# Fitting a nanobody to a homing endonuclease

A tyrosine sits on a strand of the target, a homing endonuclease from an unclassified Caudoviricetes phage, with side chains from a nanobody's CDR1 and CDR2 gathered against it. We follow that nanobody as substitutions are tested, each on the running best. All structures and binding outcomes here come from computation, and none has been measured.

Target sequence: MEIWKDIKGYENKYQVSNKGNIRNIKTGKQLKIQFYKSGYCYIDLYCDGINKHYLIHRLVAQAFIPNPNNFPCINHKDGKRSNNNVDNLEWCTQQYNVNYGNCRELQARKTRKQVYGISIQTGDKTRIFNSLKDAAEWCKTRGYPKASQGGITYALYSKNHTIYGYYWYFV

Starting nanobody: QVQLVESGGGLVQAGGSLRLSCAASGFTLIIPYMAWYRQAPGKEREWVAAIYVRPGETKYADSVKGRFTISRDNAKNTVYLQMNSLKPEDTAVYYCYVISRDEYWGQGTQVTVSA

In silico complex, binder last:
Amino acid sequence: MEIWKDIKGYENKYQVSNKGNIRNIKTGKQLKIQFYKSGYCYIDLYCDGINKHYLIHRLVAQAFIPNPNNFPCINHKDGKRSNNNVDNLEWCTQQYNVNYGNCRELQARKTRKQVYGISIQTGDKTRIFNSLKDAAEWCKTRGYPKASQGGITYALYSKNHTIYGYYWYFV
Amino acid sequence: QVQLVESGGGLVQAGGSLRLSCAASGFTLIIPYMAWYRQAPGKEREWVAAIYVRPGETKYADSVKGRFTISRDNAKNTVYLQMNSLKPEDTAVYYCYVISRDEYWGQGTQVTVSA
Repeated sequence: MEIWKDIKGYENKYQVSNKGNIRNIKTGKQLKIQFYKSGYCYIDLYCDGINKHYLIHRLVAQAFIPNPNNFPCINHKDGKRSNNNVDNLEWCTQQYNVNYGNCRELQARKTRKQVYGISIQTGDKTRIFNSLKDAAEWCKTRGYPKASQGGITYALYSKNHTIYGYYWYFV
Repeated sequence: QVQLVESGGGLVQAGGSLRLSCAASGFTLIIPYMAWYRQAPGKEREWVAAIYVRPGETKYADSVKGRFTISRDNAKNTVYLQMNSLKPEDTAVYYCYVISRDEYWGQGTQVTVSA
């Protein structure tokens, strides 16, 4: 259920929702939200000809999440900076926020899909490659100088599983 | 390792000037947003000024327009806040704020403006 609260300093003009949306109270229309390349969302709010810049995650957390310890940062629990649902946000220290992001990046690297090949000619299994790019680069050294990760991907999802002299499988 | 190093705070008489600096290091991405916030005793941290990657795009809180100027040196990843015509109500801890992969705050630098 979407819940709306007035934005401090914009009472009776703009509201923020627990889902990270911004609306004009009078018209009921939602405002267009912008984002940086990292995923952080922002909006400029207008009152009496005066424009101020706001970060959506901060507006949501300030409206819906108590901060009795006066923590300076807001963590996105799923690691997606554009997901400003209140359930995805928590006040935290800067060290916690940075460490959280580092742990998620390391975990994502460890769960990156790995692949291996089985030689069509000999039946021998390759080593496990940590990525499709690694597998493609290896294939270039095996007589297929135009091998690409797109080619490996095609084989992985094709009926025959073959390219560059190997059958290809996910680990 | 990401670091924000702030400098330039201090004690100044009303009508005086200070220049704050924030050197950002350890960032591997282009920094799209750099800003200054401030926090006076007993008050919430408030936005003061921001500068964006695009040249000439700066924004200011109304309370500082015409008195404060934000700028950046992209080669050094450093943001500056030139504060002129300072008033006692500008007294606060000033924080550098950067958006990259995460949001980052500096440790703050005290600015005190005496009457």

Numbering is sequential along each chain, with no antibody scheme. The tyrosine is target Y36, which initially meets binder P32, Y33 and Y52. The binder's CDR3 reaches a neighbouring surface, where target R58, Q94 and V98 lie in helices and R81 in a loop.

## E103→R

What E103→R does, basically, is sharply reduce predicted binding. This CDR3 glutamate forms a salt bridge with target R58 and hydrogen-bonds to target H57 and the I74 backbone. With arginine, no reliable pose emerges, plausibly because a positive charge now faces R58. We keep E103.

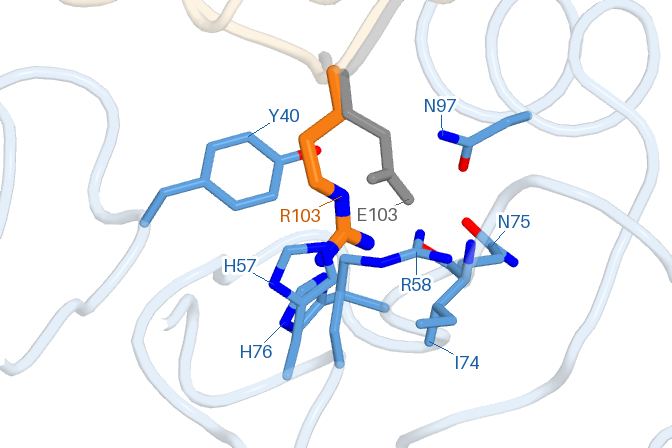
E103→R laid onto the earlier pose near target H57, R58 and I74, with the old side chain gray, the new one orange and target residues blue. These views use one predicted model apiece and draw its polar contacts as dashes; only those that persist from model to model count as bonds in the text.

## D102→Q

Carrying D102→Q, the binder is predicted to bind far worse than the running best. The CDR3 aspartate pairs with target R81, whereas neutral glutamine only grazes target Y40, N97 and G101. Binder R101 also loses its hold on target V98, G101 and N102. The salt bridge seems to go with little in exchange, so D102 stays.

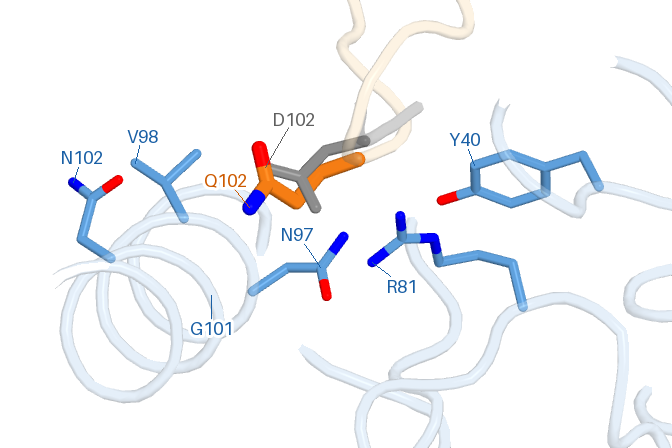
D102→Q near target Y40, R81, N97 and G101.

## D102→R

The predicted binding verdict for D102→R is much worse. Arginine replaces the partner of target R81 with a like charge, and the complex cannot be modelled with confidence. Repulsion is a reasonable guess, though glutamine also fares badly without it. We retain the aspartate.

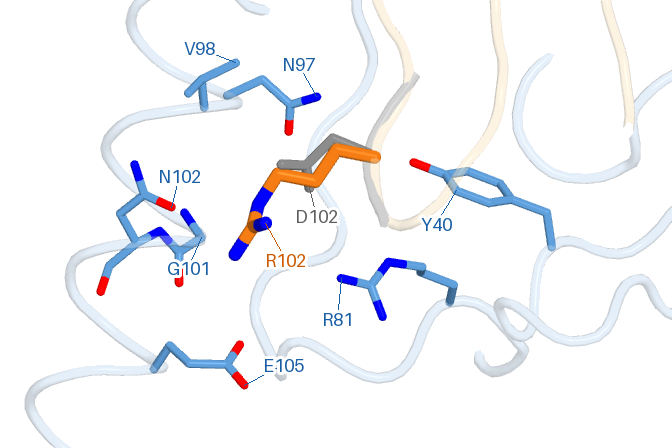
D102→R near target R81, V98 and N102.

## R101→S

When introduced into this binder, R101→S severely impairs predicted binding. Although close to the positive target R81, this CDR3 arginine lies against target G101 and hydrogen-bonds to target N102 and the V98 backbone. Serine is probably too short to do the same, and no dependable pose results. R101 remains.

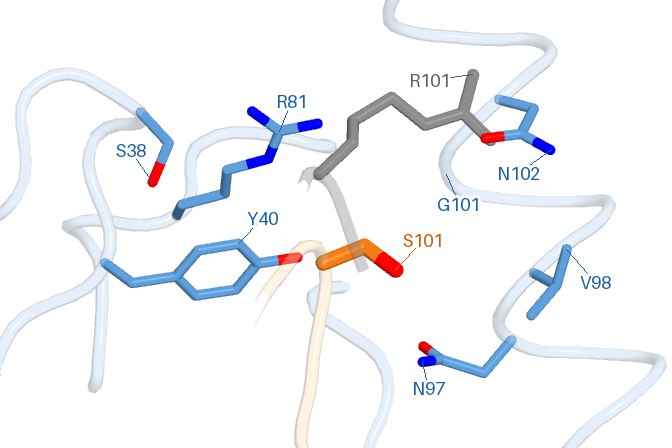
R101→S near target R81, V98, G101 and N102.

## Y104→K

Y104→K greatly weakens predicted binding to the target. The CDR3 tyrosine rests against target Q94 and V98, and the lysine candidate finds no convincing placement. A flexible, charged chain is presumably a poor stand-in for a broad ring on this helical surface. We keep Y104.

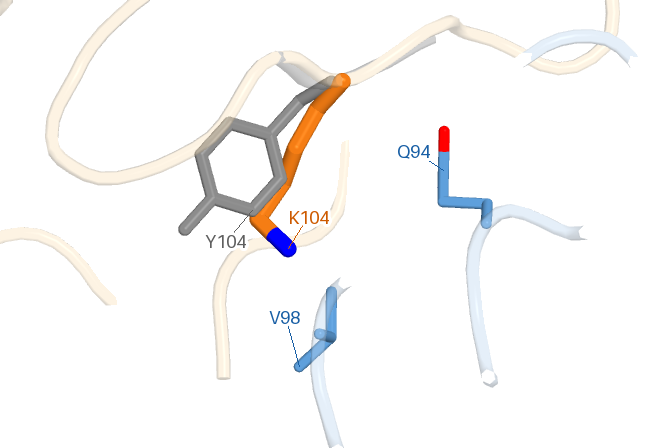
Y104→K beside target Q94 and V98.

## P32→F

With P32→F, the complex is predicted to form more readily. Proline in CDR1 touches only target Y36, while phenylalanine also reaches target K37. Binder Y52 gains a hydrogen bond to target D44 as well. The larger ring probably covers more surface, and this candidate becomes the running best.

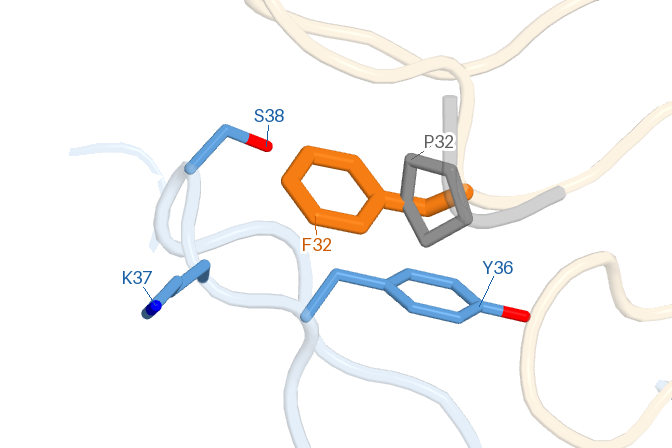
P32→F beside target Y36, K37 and S38.

## D102→Y

What D102→Y does is boost predicted binding. The salt bridge disappears, but tyrosine lies against target R81, V98, G101 and N102, hydrogen-bonding to the N102 side chain and the backbones of G101 and N102. Binder R101 gives up its contacts with target V98 and G101 and moves away from R81's charge.

Losing the acid is evidently affordable if the replacement fills this space and makes hydrogen bonds, which glutamine does not manage. Y102 is carried forward.

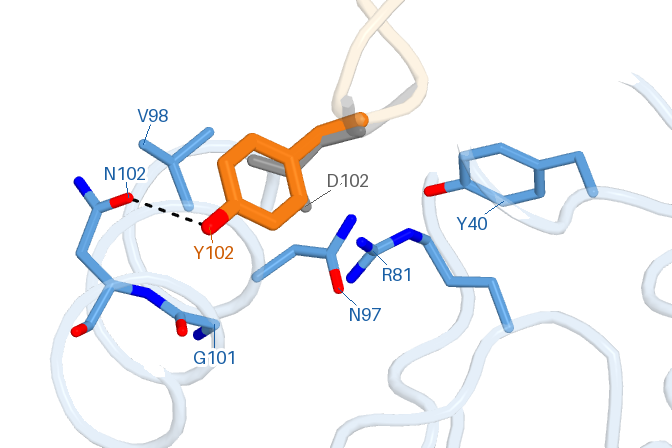
D102→Y among target R81, V98, G101 and N102.

## Y52→Q

Carrying Y52→Q, the binder is expected to bind better than the running best. The CDR2 tyrosine hydrogen-bonds to target D44 and leans on target H53. Glutamine trades these for packing and a hydrogen bond with target Y36. A slimmer polar group may fit better beside that ring, though the contacts alone do not explain why the trade pays. We adopt Q52.

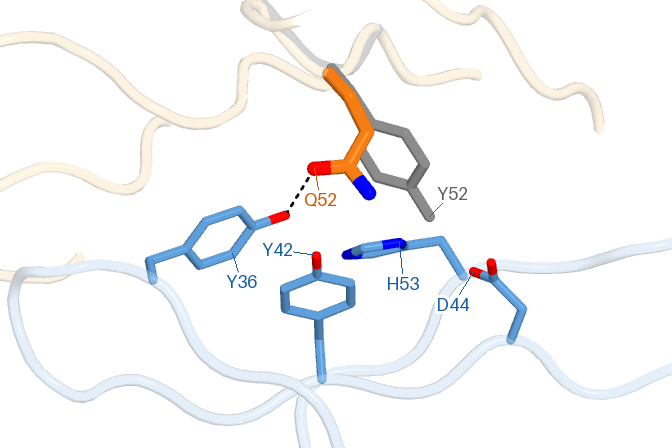
Y52→Q near target Y36, D44 and H53.

## Y97→W

For Y97→W, the computed verdict is much worse binding. Either ring at this CDR3 position contacts target L55, but with tryptophan, binder Y102 loses its packing against target R81, and binder E103 its packing against target H57. The extra bulk may disturb the rest of the loop, so Y97 stays.

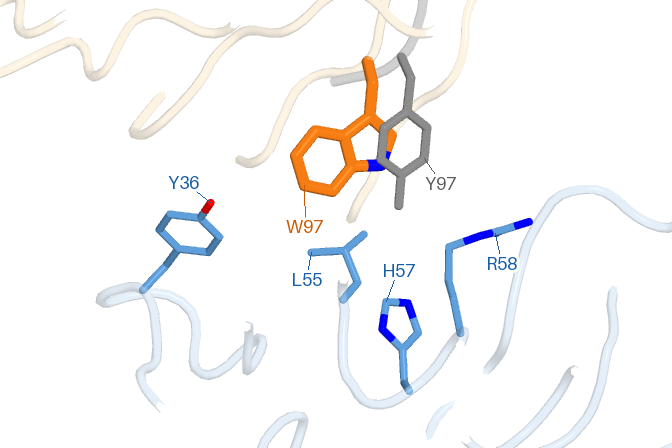
Y97→W near target L55, H57 and R58.

## F32→P

Introduced into the running best, F32→P impairs predicted binding. Restoring proline keeps the contact with target Y36 but drops target K37. Binder Y102 also parts from target R81, while binder K59 picks up target H53. Phenylalanine's advantage thus holds alongside Y102 and Q52, and we keep it.

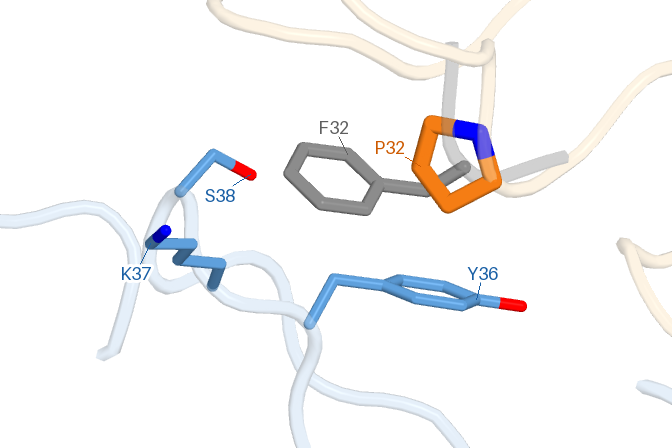
F32→P beside target Y36 and K37.

## Q52→E

Q52→E leaves predicted binding about unchanged. Glutamate preserves glutamine's packing and hydrogen bond with target Y36 and adds similar contacts with target H53. More contacts need not help: the cost of partly burying a charge may offset them. Q52 remains.

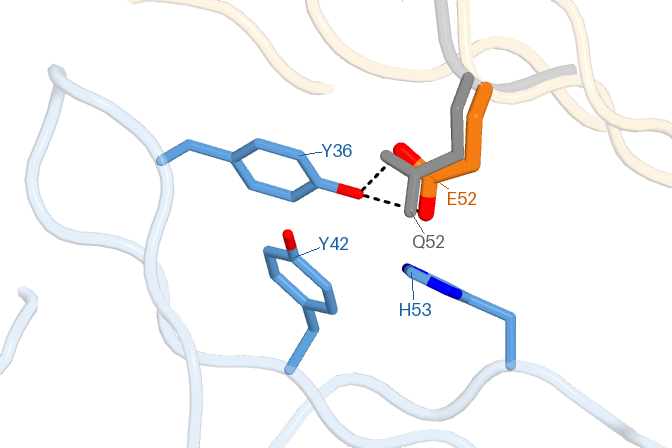
Q52→E near target Y36 and H53.

## Y33→L

With Y33→L, the complex is predicted to form about as readily. Leucine touches target Y36 and H53 just as the CDR1 tyrosine does, and binder K59 gains packing against target D44 and H53. Hydrophobic bulk appears sufficient here, but with no clear gain we keep Y33.

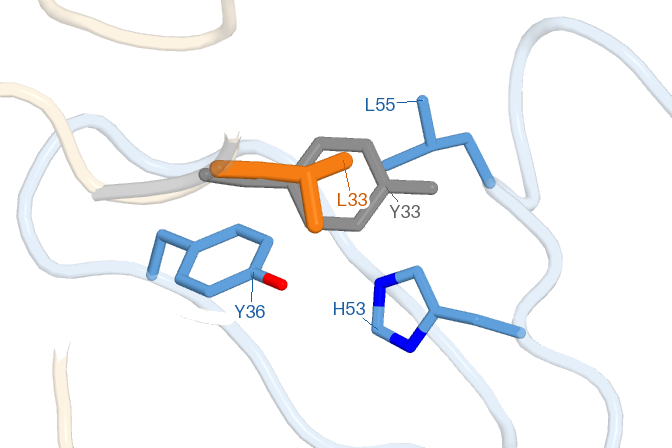
Y33→L beside target Y36 and H53.

## Y102→A

What Y102→A does is cut predicted binding steeply. Alanine touches target N97 and V98 but makes none of tyrosine's hydrogen bonds. Binder Q52 and S100 also lose their hydrogen bonds to target Y36 and S38, and new contacts elsewhere do not compensate. This supports the idea that tyrosine contributes through its own interactions, and Y102 stays.

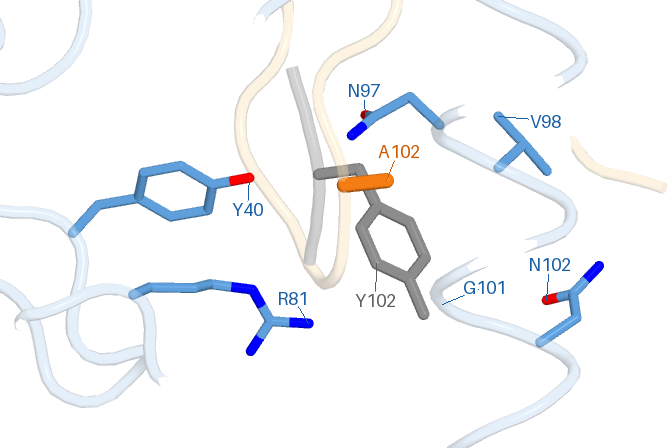
Y102→A near target R81, N97, V98 and N102.

## Y104→V

Carrying Y104→V, the binder is predicted to bind far worse than the running best. Valine still meets target Q94 but no longer reaches V98, and the nanobody shifts. Binder F32 leaves target Y36 and K37, and binder Y33 leaves target H53. Taken with the lysine result, this suggests that the ring helps seat the whole binder. We retain Y104.

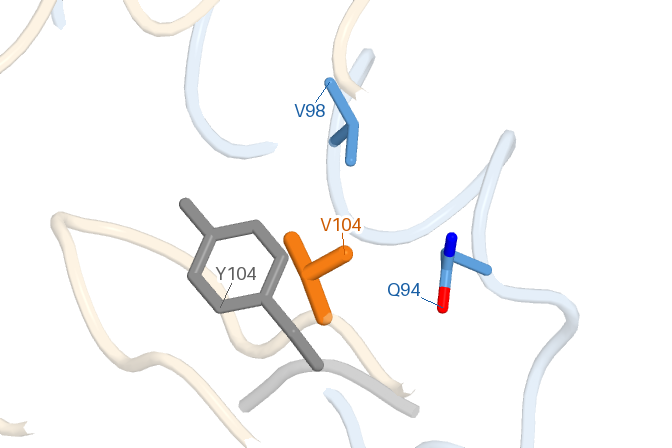
Y104→V beside target Q94 and V98.

## L29→R

The predicted verdict for L29→R is roughly steady binding. This CDR1 leucine only brushes target S38. Arginine lands near the like charge of target R109, and binder R101 again approaches target R81. Neither seems costly, perhaps because position 29 is peripheral and water screens the charges. L29 stays.

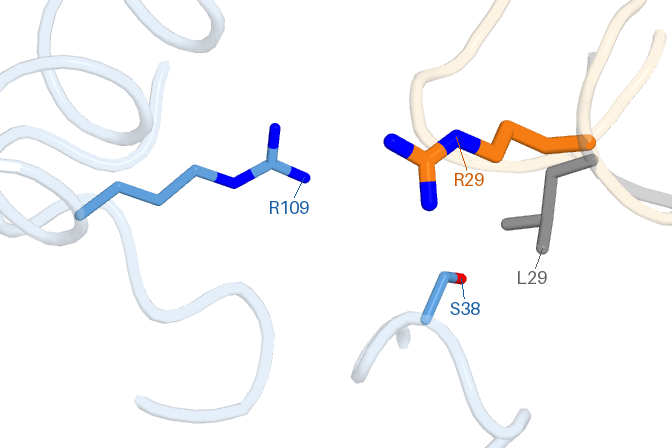
L29→R near target S38 and R109.

## The resulting nanobody

The best design overall carries P32→F, Y52→Q and D102→Y. It is predicted to bind far better than the starting nanobody, with a confidently modelled interface.

Final sequence: QVQLVESGGGLVQAGGSLRLSCAASGFTLIIFYMAWYRQAPGKEREWVAAIQVRPGETKYADSVKGRFTISRDNAKNTVYLQMNSLKPEDTAVYYCYVISRYEYWGQGTQVTVSA

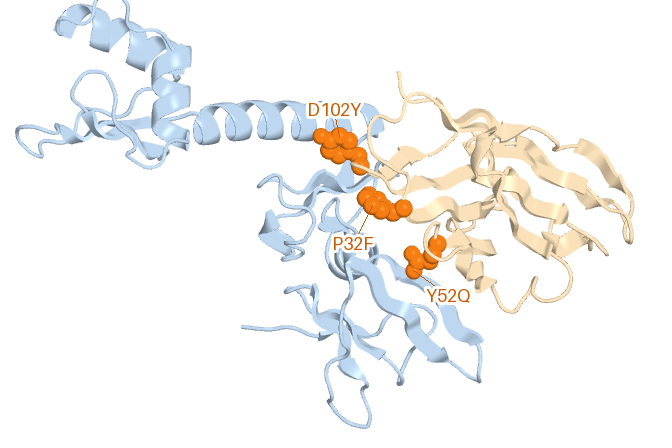
The whole final complex, with the target pale blue, the binder pale orange and side chains that differ from the start as orange spheres.

## What this target wants from a binder

The predictions place most of the weight on the binder's CDR3. They favor tyrosine at 102, between target R81 and the helix bearing G101 and N102, glutamate at 103 facing target H57 and R58, and tyrosine at 104 across target Q94 and V98. Tyrosine at 97 suits target L55. Arginine is preferred to serine at 101, although that comparison predates Y102, beside which R101 keeps only a backbone hydrogen bond to target R81.

Around target Y36, the predictions allow more freedom. They favor phenylalanine over proline at binder position 32, tyrosine or leucine at 33, and glutamine or glutamate at 52. Position 29 tolerates arginine as well as leucine. The salt bridges from binder E44 and K59 to target K8 and D44 persist but remain untested.

The predictions argue against arginine at binder positions 102 or 103, glutamine or alanine at 102, lysine or valine at 104, and tryptophan at 97.